Researcher: The target is bacterial 2-amino-4-hydroxy-6-hydroxymethyldihydropteridine pyrophosphokinase.

Target sequence: MSDAHVDAFIAVGSNIEPERNVARALQFLQQQVRVAASSTFYWTTPVGRLDQPRFLNGVWRVETCLSPSSLKFDVLRDIESKLGRVRTMDKYAPRTIDLDVLLHGRVVLSDPDLQIPDPDIRERPFIVVPLLELAPDLTMPDTGEPIAALVDNRTWARLEPAEAVTERLRQTLARPRTLSSEP

Starting minibinder: DEELEKIDKAIGKEFKKVLKRVEKQLKKLSPDSPASQYFAKLVKFAKDYEKMIAETGDKDEKKELKREKRELLYVFIEAGKIFIAKMEAAE

Predicted starting complex, target first:
Amino acid sequence: MSDAHVDAFIAVGSNIEPERNVARALQFLQQQVRVAASSTFYWTTPVGRLDQPRFLNGVWRVETCLSPSSLKFDVLRDIESKLGRVRTMDKYAPRTIDLDVLLHGRVVLSDPDLQIPDPDIRERPFIVVPLLELAPDLTMPDTGEPIAALVDNRTWARLEPAEAVTERLRQTLARPRTLSSEP
Amino acid sequence: DEELEKIDKAIGKEFKKVLKRVEKQLKKLSPDSPASQYFAKLVKFAKDYEKMIAETGDKDEKKELKREKRELLYVFIEAGKIFIAKMEAAE
């Protein structure tokens, strides 16, 4: 295990009890990696089925020495399992939690089970907007293109900030280590 | 409508304060840096929304454009605060 830490960016989504499940996902993640920052979270409309509950979407920046594979398969999938994620034939079905690796340092992977950079960076405003909120200097590790070049003047449409949820998540990140000692 | 105007005024004031601090930090970077380009792009979009709001006569469209502008300004403020904190920590 390397002592060198890199920044990794985790996409987070939920439309089953999303405020509860996102908060619990953060608590589980913090037990395994340092979560350094949270983007604003947004209410968004599900792709493909307008009659489903809205998604809550955001991005977390973590600092980690875990490989991309360990982060995705040993940490993120374990959290999804603990939160009762049920996989169905309906690819648009509601989900308790989705956790994906968007970027991991400057790694480029083209494995069908783990693509980094995640293609959704180029395709989803609810991915690229919170990502750039945390790191406006980022470039795509495969092409060198600034990620900021992906936004246009209508990218912000239909992204509704979830201010109260965002504040609670950031307060969770800000808890001092003194929780392990007397106040 | 009066509540939304008060909210918009407060957000606009906060945006201007954060923008001033962001611009100060951006002077430490190349104007061609991705961060400089991103923040400049967001400011341009905010100005574009002001223009579209002023030009539309449709009340429902104007209300939606104001909502989108609020969303953009919230994102700018939060991204700016994170950026400022990062730049100040790096000294």
């Amino acid at each position: 295990m390397s002592d060198a830490h890199v920044d990794a960016f985790i996409a987070v989504g939920s439309n089953i009890e999303p405020e509860r499940n996102v908060a619990r996902a953060l608590q589980f993640l913090q037990q395994q990696v340092r979560v350094a920052a949270s983007s604003t979270f947004y209410w968004t409309t599900p792709v493909g089925r307008l009659d489903q509950p809205r998604f809550l979407n955001g991005v977390w920046r973590v600092e980690t020495c875990l490989s991309p594979s360990s982060l995705k398969f040993d940490v993120l999938r374990d959290i999804e399992s603990k939160l009762g994620r049920v996989r169905t034939m309906d690819k648009y079905a509601p989900r308790t939690i989705d956790l994906d690796v968007l970027l991991h340092g400057r790694v480029v992977l083209s494995d069908p089970d783990l693509q980094i950079p995640d293609p959704d960076i180029r395709e989803r405003p609810f991915i690229v907007v919170p990502l750039l909120e945390l790191a406006p200097d980022l470039t795509m590790p495969d092409t060198g293109e600034p990620i900021a070049a992906l936004v246009d003047n209508r990218t912000w449409a239909r992204l509704e900030p979830a201010e109260a949820v965002t504040e609670r998540l950031r307060q969770t990140l800000a808890r001092p280590r003194t929780l392990s000692s007397e106040p | 409508d009066e509540e939304l105007e008060k909210i918009d005024k407060a957000i606009g004031k906060e945006f201007k304060k954060v923008l001033k601090r962001v611009e100060k930090q951006l002077k430490k970077l190349s104007p061609d840096s991705p961060a400089s380009q991103y923040f400049a792009k967001l400011v341009k979009f905010a100005k574009d929304y002001e223009k579209m709001i002023a030009e539309t006569g449709d009340k429902d469209e104007k209300k939606e454009l104001k909502r989108e502008k609020r969303e953009l300004l919230y994102v700018f403020i939060e991204a700016g605060k994170i950026f400022i904190a990062k730049m100040e920590a790096a000294e």

All structures and binding outcomes here are computed predictions, not measurements.

What does A35K/L65Q/E78D do to the binder?

Modeller: Predicted affinity decreases sharply. In the parent, Ala35 rests against the target's Pro136 and Asp137, Glu78 forms a salt bridge with target Arg170, and Leu65 makes no lasting contact. The mutant cannot be placed reliably. Lysine may crowd a snug site, or the shorter aspartate may reach Arg170 poorly, but no one swap can be blamed.

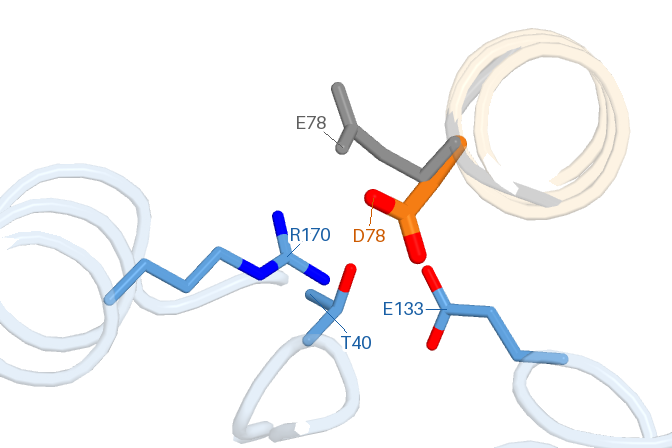
E78D overlaid on the parent's pose, with the old side chain gray, the new one orange, and target Thr40, Glu133 and Arg170 blue. Dashes in these pictures mark polar contacts in a single prediction; a bond that most other predictions lack is treated as absent in the text.

Researcher: What about V75E/K86R?

Modeller: Predicted affinity increases, and this becomes the parent. Glu75 keeps valine's packing against target Val129 and Trp156 and adds a hydrogen bond to Tyr42, though it sits near the like-charged Glu133. Lys86 has no steady partner, whereas Arg86 pairs with target Asp7 and hydrogen-bonds to the Leu134 backbone, despite nearby Arg61. The new bonds plausibly outweigh the repulsions, though either swap could be responsible.

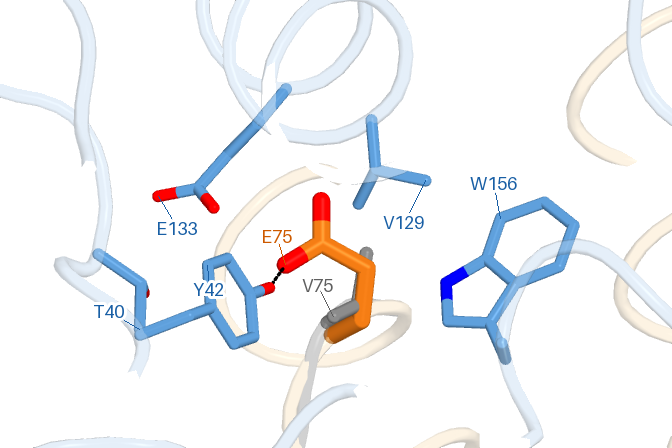
V75E with target Thr40, Tyr42, Val129, Glu133 and Trp156.

Researcher: How does L42I fare?

Modeller: It is a poorer predicted binder. Both side chains touch target Trp156, but binder Ala35 loses its packing on target Pro136, and binder Tyr38 loses target Val151. Isoleucine branches closer to the backbone, which may shift how the binder's second helix sits.

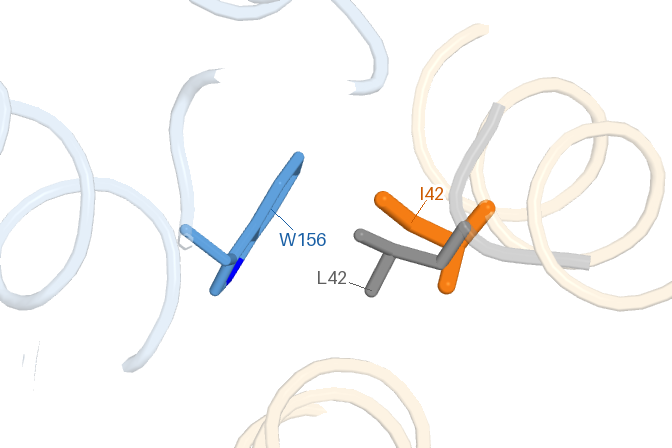
L42I beside target Trp156.

Researcher: And Y38F, on the same helix?

Modeller: That swap is expected to reduce affinity. Tyr38 lies against the target's Leu132, Pro136, Ala148, Val151 and Trp156. Phenylalanine keeps all but Val151, and binder Ala35 also slips off Pro136. The hydroxyl may help the ring span this mostly nonpolar patch.

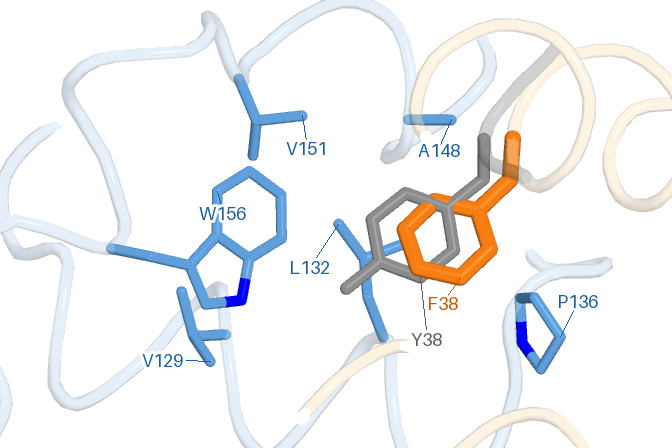
Y38F among target Val129, Leu132, Pro136, Ala148, Val151 and Trp156.

Researcher: What happens with E78Q?

Modeller: It is predicted to boost binding and is carried forward. Glu78, on the binder's third helix, pairs with target Arg170 but also presses against the negative Glu133. Glutamine retains that packing and hydrogen-bonds to Arg170. The likely benefit is that a neutral amide of similar length removes the repulsion while still reaching the arginine.

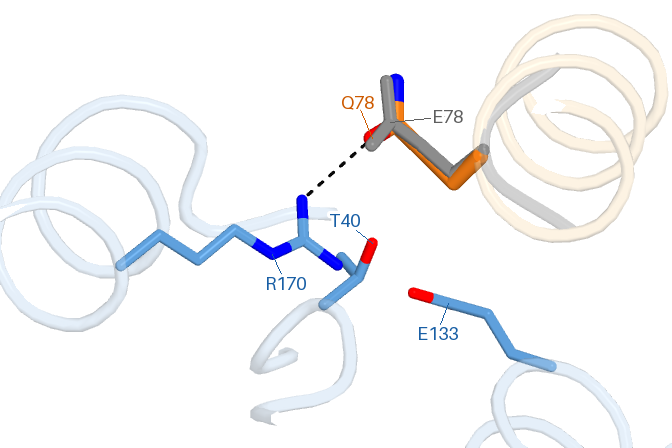
E78Q with target Thr40, Glu133 and Arg170.

Researcher: What does F45Y do?

Modeller: Predicted affinity is essentially unchanged, so the parent stays. Phe45 lies against target Asp152 and Asn153. Tyrosine does too and also touches Trp156, but that extra contact brings no evident benefit.

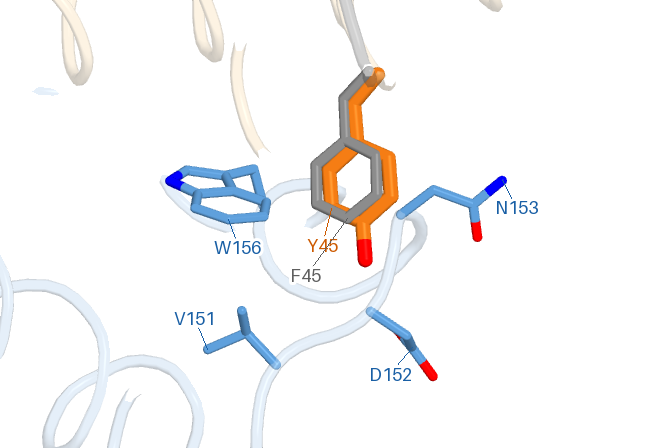
F45Y beside target Val151, Asp152, Asn153 and Trp156.

Researcher: And Y38F on the current parent?

Modeller: Predicted affinity is lower. The ring still meets target Leu132, Pro136 and Ala148, and again gives up Val151. The same loss in two backgrounds strengthens the inference that tyrosine's extra reach matters.

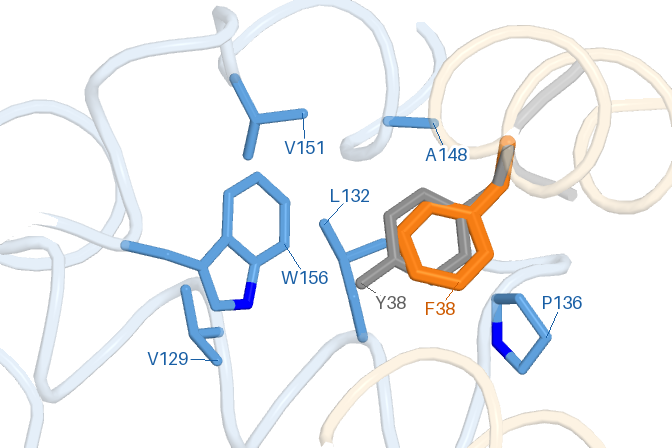
Y38F with target Val129, Leu132, Pro136, Ala148, Val151 and Trp156.

Researcher: How about F39L/Y74Q/A79N?

Modeller: This mutant is a far poorer predicted binder. In the parent, Phe39 touches target Pro136, Tyr74 covers target Thr40, Pro161 and Glu163, and Ala79 sits against target Glu133. No dependable arrangement emerges for the mutant. Losing two aromatic surfaces could hurt, as could enlarging the alanine, but these effects cannot be separated.

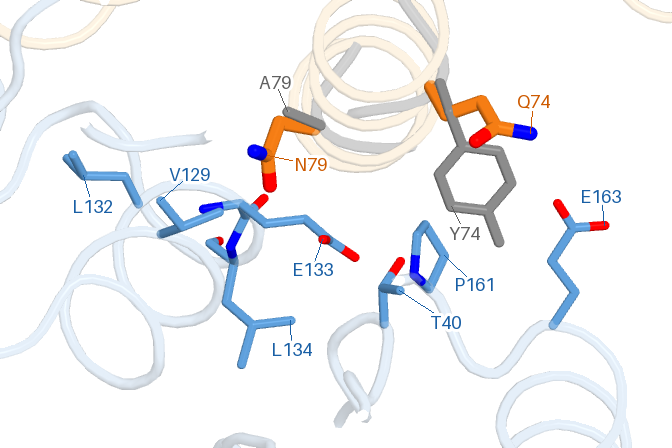
A79N and Y74Q overlaid on the parent's pose, with target Thr40, Val129, Leu132, Glu133, Leu134, Pro161 and Glu163.

Researcher: What comes of Y49L?

Modeller: It is predicted to diminish binding greatly. Tyr49, on the binder's second helix, hydrogen-bonds to the backbone of target Asn153, which a leucine side chain cannot do. The mutant's placement is uncertain, however, and that bond alone may not explain so large a fall.

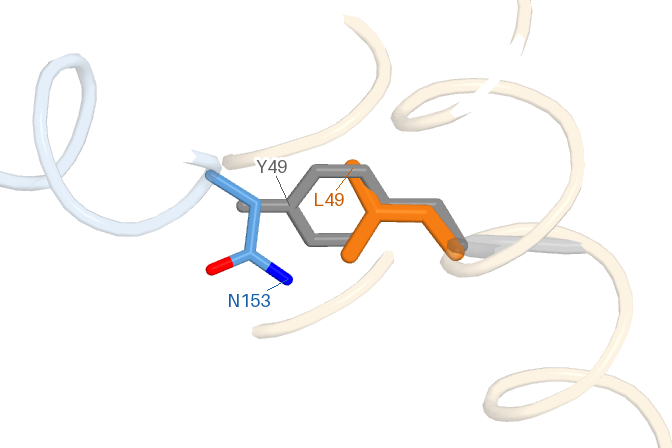
Y49L overlaid on the parent's pose, near target Asn153.

Researcher: And Y49Q/E75R?

Modeller: Predicted affinity stays about level, and neither swap is kept. Gln49 loses the bond to target Asn153 and finds no steady replacement. Arg75 trades glutamate's hydrogen bond to target Tyr42 for bonds to the Trp156 and Leu159 backbones, packs against Tyr42, Val129 and Leu159, and removes the like charge near Glu133. Binder Phe45 gains target Val151, while binder Leu42 loses Trp156. Gains may offset losses, or glutamine may simply be better tolerated than leucine at 49.

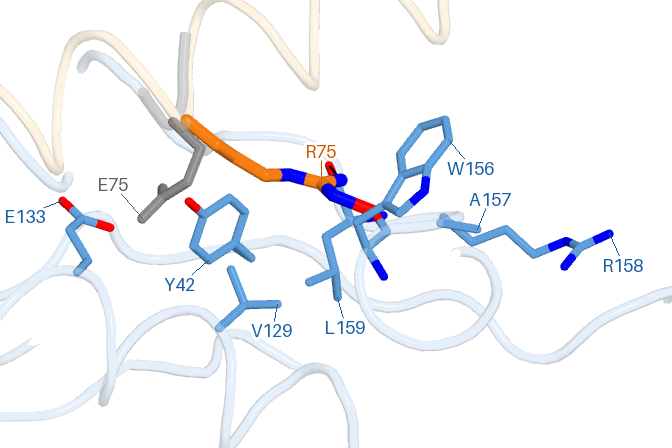
E75R among target Tyr42, Val129, Glu133, Trp156, Ala157, Arg158 and Leu159.

Researcher: What is the result for L72R?

Modeller: Predicted affinity is much lower. The parent's Leu72 leans on target Trp156, a natural match of aliphatic chain and aromatic ring. The mutant has no trustworthy bound position, probably because a long, charged side chain fits this hydrophobic contact badly.

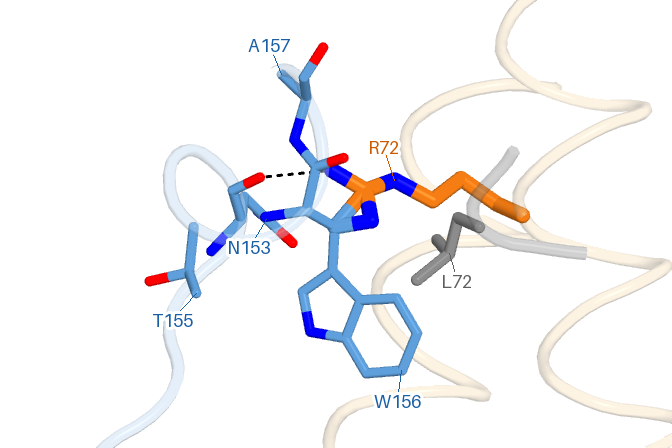
L72R near target Asn153, Thr155, Trp156 and Ala157.

Researcher: How does A35V/Y74T compare?

Modeller: The pair is expected to reduce affinity severely. In the parent, Ala35 nestles against target Pro136 and Asp137, and Tyr74 spans target Thr40, Pro161 and Glu163. The mutant's contacts cannot be assigned with confidence. Valine may be too bulky and threonine too short, and both favor helices less, but neither swap is tested alone.

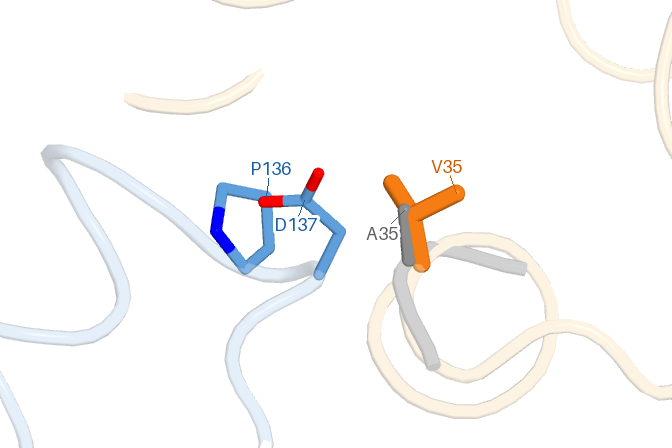
A35V beside target Pro136 and Asp137.

Researcher: What about E71Q/E75I/R86D?

Modeller: Predicted affinity is higher, and all three swaps pass into the parent. Where Glu71 touches target Pro161, Gln71 hydrogen-bonds to the target's Leu159 backbone. Ile75 gives up the hydrogen bond to target Tyr42 but packs against Tyr42, Val129 and Trp156 without putting a negative charge near Glu133. Asp86 loses arginine's bonds to target Asp7 and Leu134, yet turns repulsion from Arg61 into a salt bridge. Binder Tyr49 also gains a hydrogen bond to Trp156. Better charge matching is a plausible reason, though the credit cannot be divided.

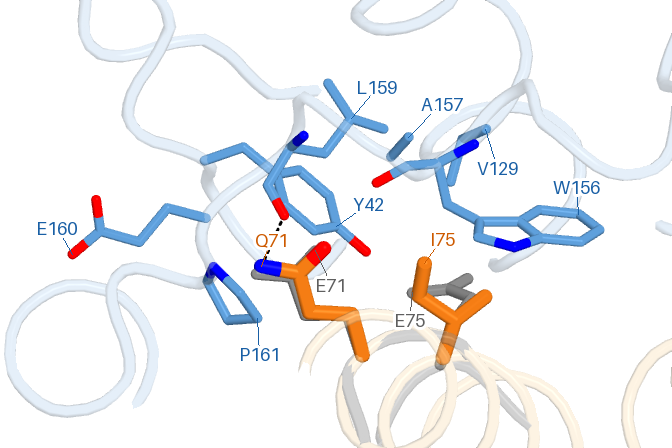
E75I and E71Q with target Tyr42, Val129, Trp156, Ala157, Leu159, Glu160 and Pro161.

Researcher: And F45Y in this background?

Modeller: Predicted affinity hardly moves, so phenylalanine stays. Either ring contacts target Asp152, Asn153 and Trp156. Binder Tyr49 loses its hydrogen bond to Trp156, suggesting that this bond contributes little by itself.

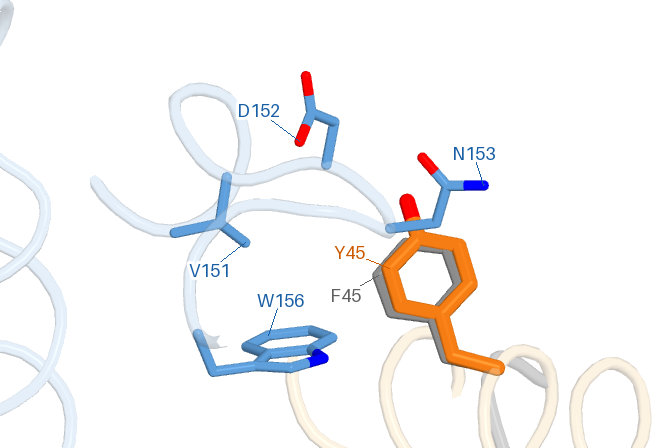
F45Y with target Val151, Asp152, Asn153 and Trp156.

Researcher: What does Y38L/A79N do?

Modeller: Predicted affinity decreases steeply. The parent's Tyr38 covers target Leu132, Pro136, Ala148 and Val151, and its Ala79 abuts target Glu133. The mutant settles into no convincing position. Since even phenylalanine falls short at 38, leucine may well do so too, but A79N also appears in an earlier mutant with a large loss and could contribute.

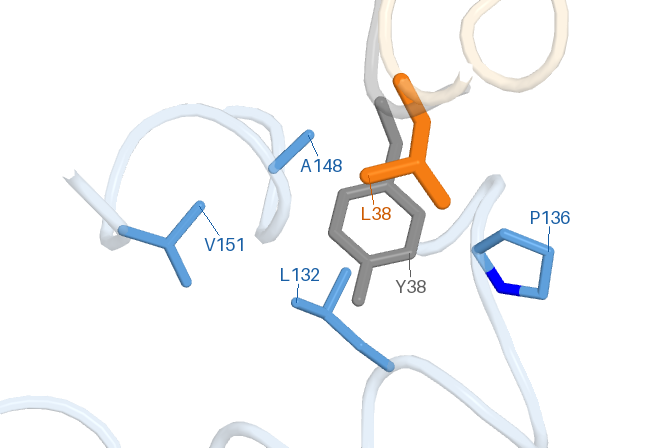
Y38L among target Leu132, Pro136, Ala148 and Val151.

Researcher: Which design comes out best overall?

Modeller: The one carrying E71Q/V75I/E78Q/K86D relative to the start. It is a far better predicted binder than the starting design, and its interface is modelled with confidence.

Final sequence: DEELEKIDKAIGKEFKKVLKRVEKQLKKLSPDSPASQYFAKLVKFAKDYEKMIAETGDKDEKKELKREKRQLLYIFIQAGKIFIADMEAAE

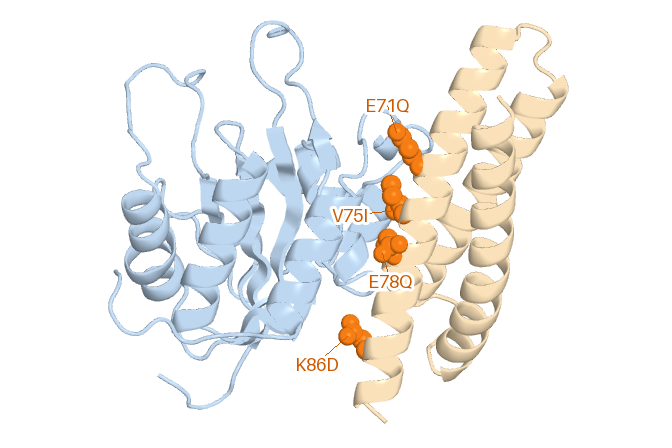
The whole final complex, with the target pale blue, the binder pale orange, and side chains that differ from the start as orange spheres.

Researcher: So what does this target want from a binder?

Modeller: The predictions favor two helices presenting a nonpolar center with well-matched polar edges. Binder Leu42, Phe45, Leu72 and Ile75 gather around target Trp156. Leucine is preferred over isoleucine at 42 and strongly over arginine at 72, while 45 accepts phenylalanine or tyrosine. Position 75 seems more permissive: isoleucine suits target Tyr42 and Val129, but charged residues are accommodated there alongside other swaps.

Binder position 38 favors tyrosine, which reaches from target Leu132 and Pro136 to Val151. Tyrosine is also worth keeping at 49, by target Asn153, and at 74, over target Pro161. Small residues appear to suit binder positions 35 and 79, although the evidence for these and for 74 comes only from combined swaps.

At the edges, the clearest preference is neutral glutamine at binder position 78, between target Glu133 and Arg170. Binder Gln71, bonding to the target's Leu159 backbone, and binder Asp86, facing target Arg61, are favored as a set with Ile75. The predictions argue against trimming the interface aromatics, enlarging the contacting alanines, putting arginine at 72, or leaving an acid against target Glu133.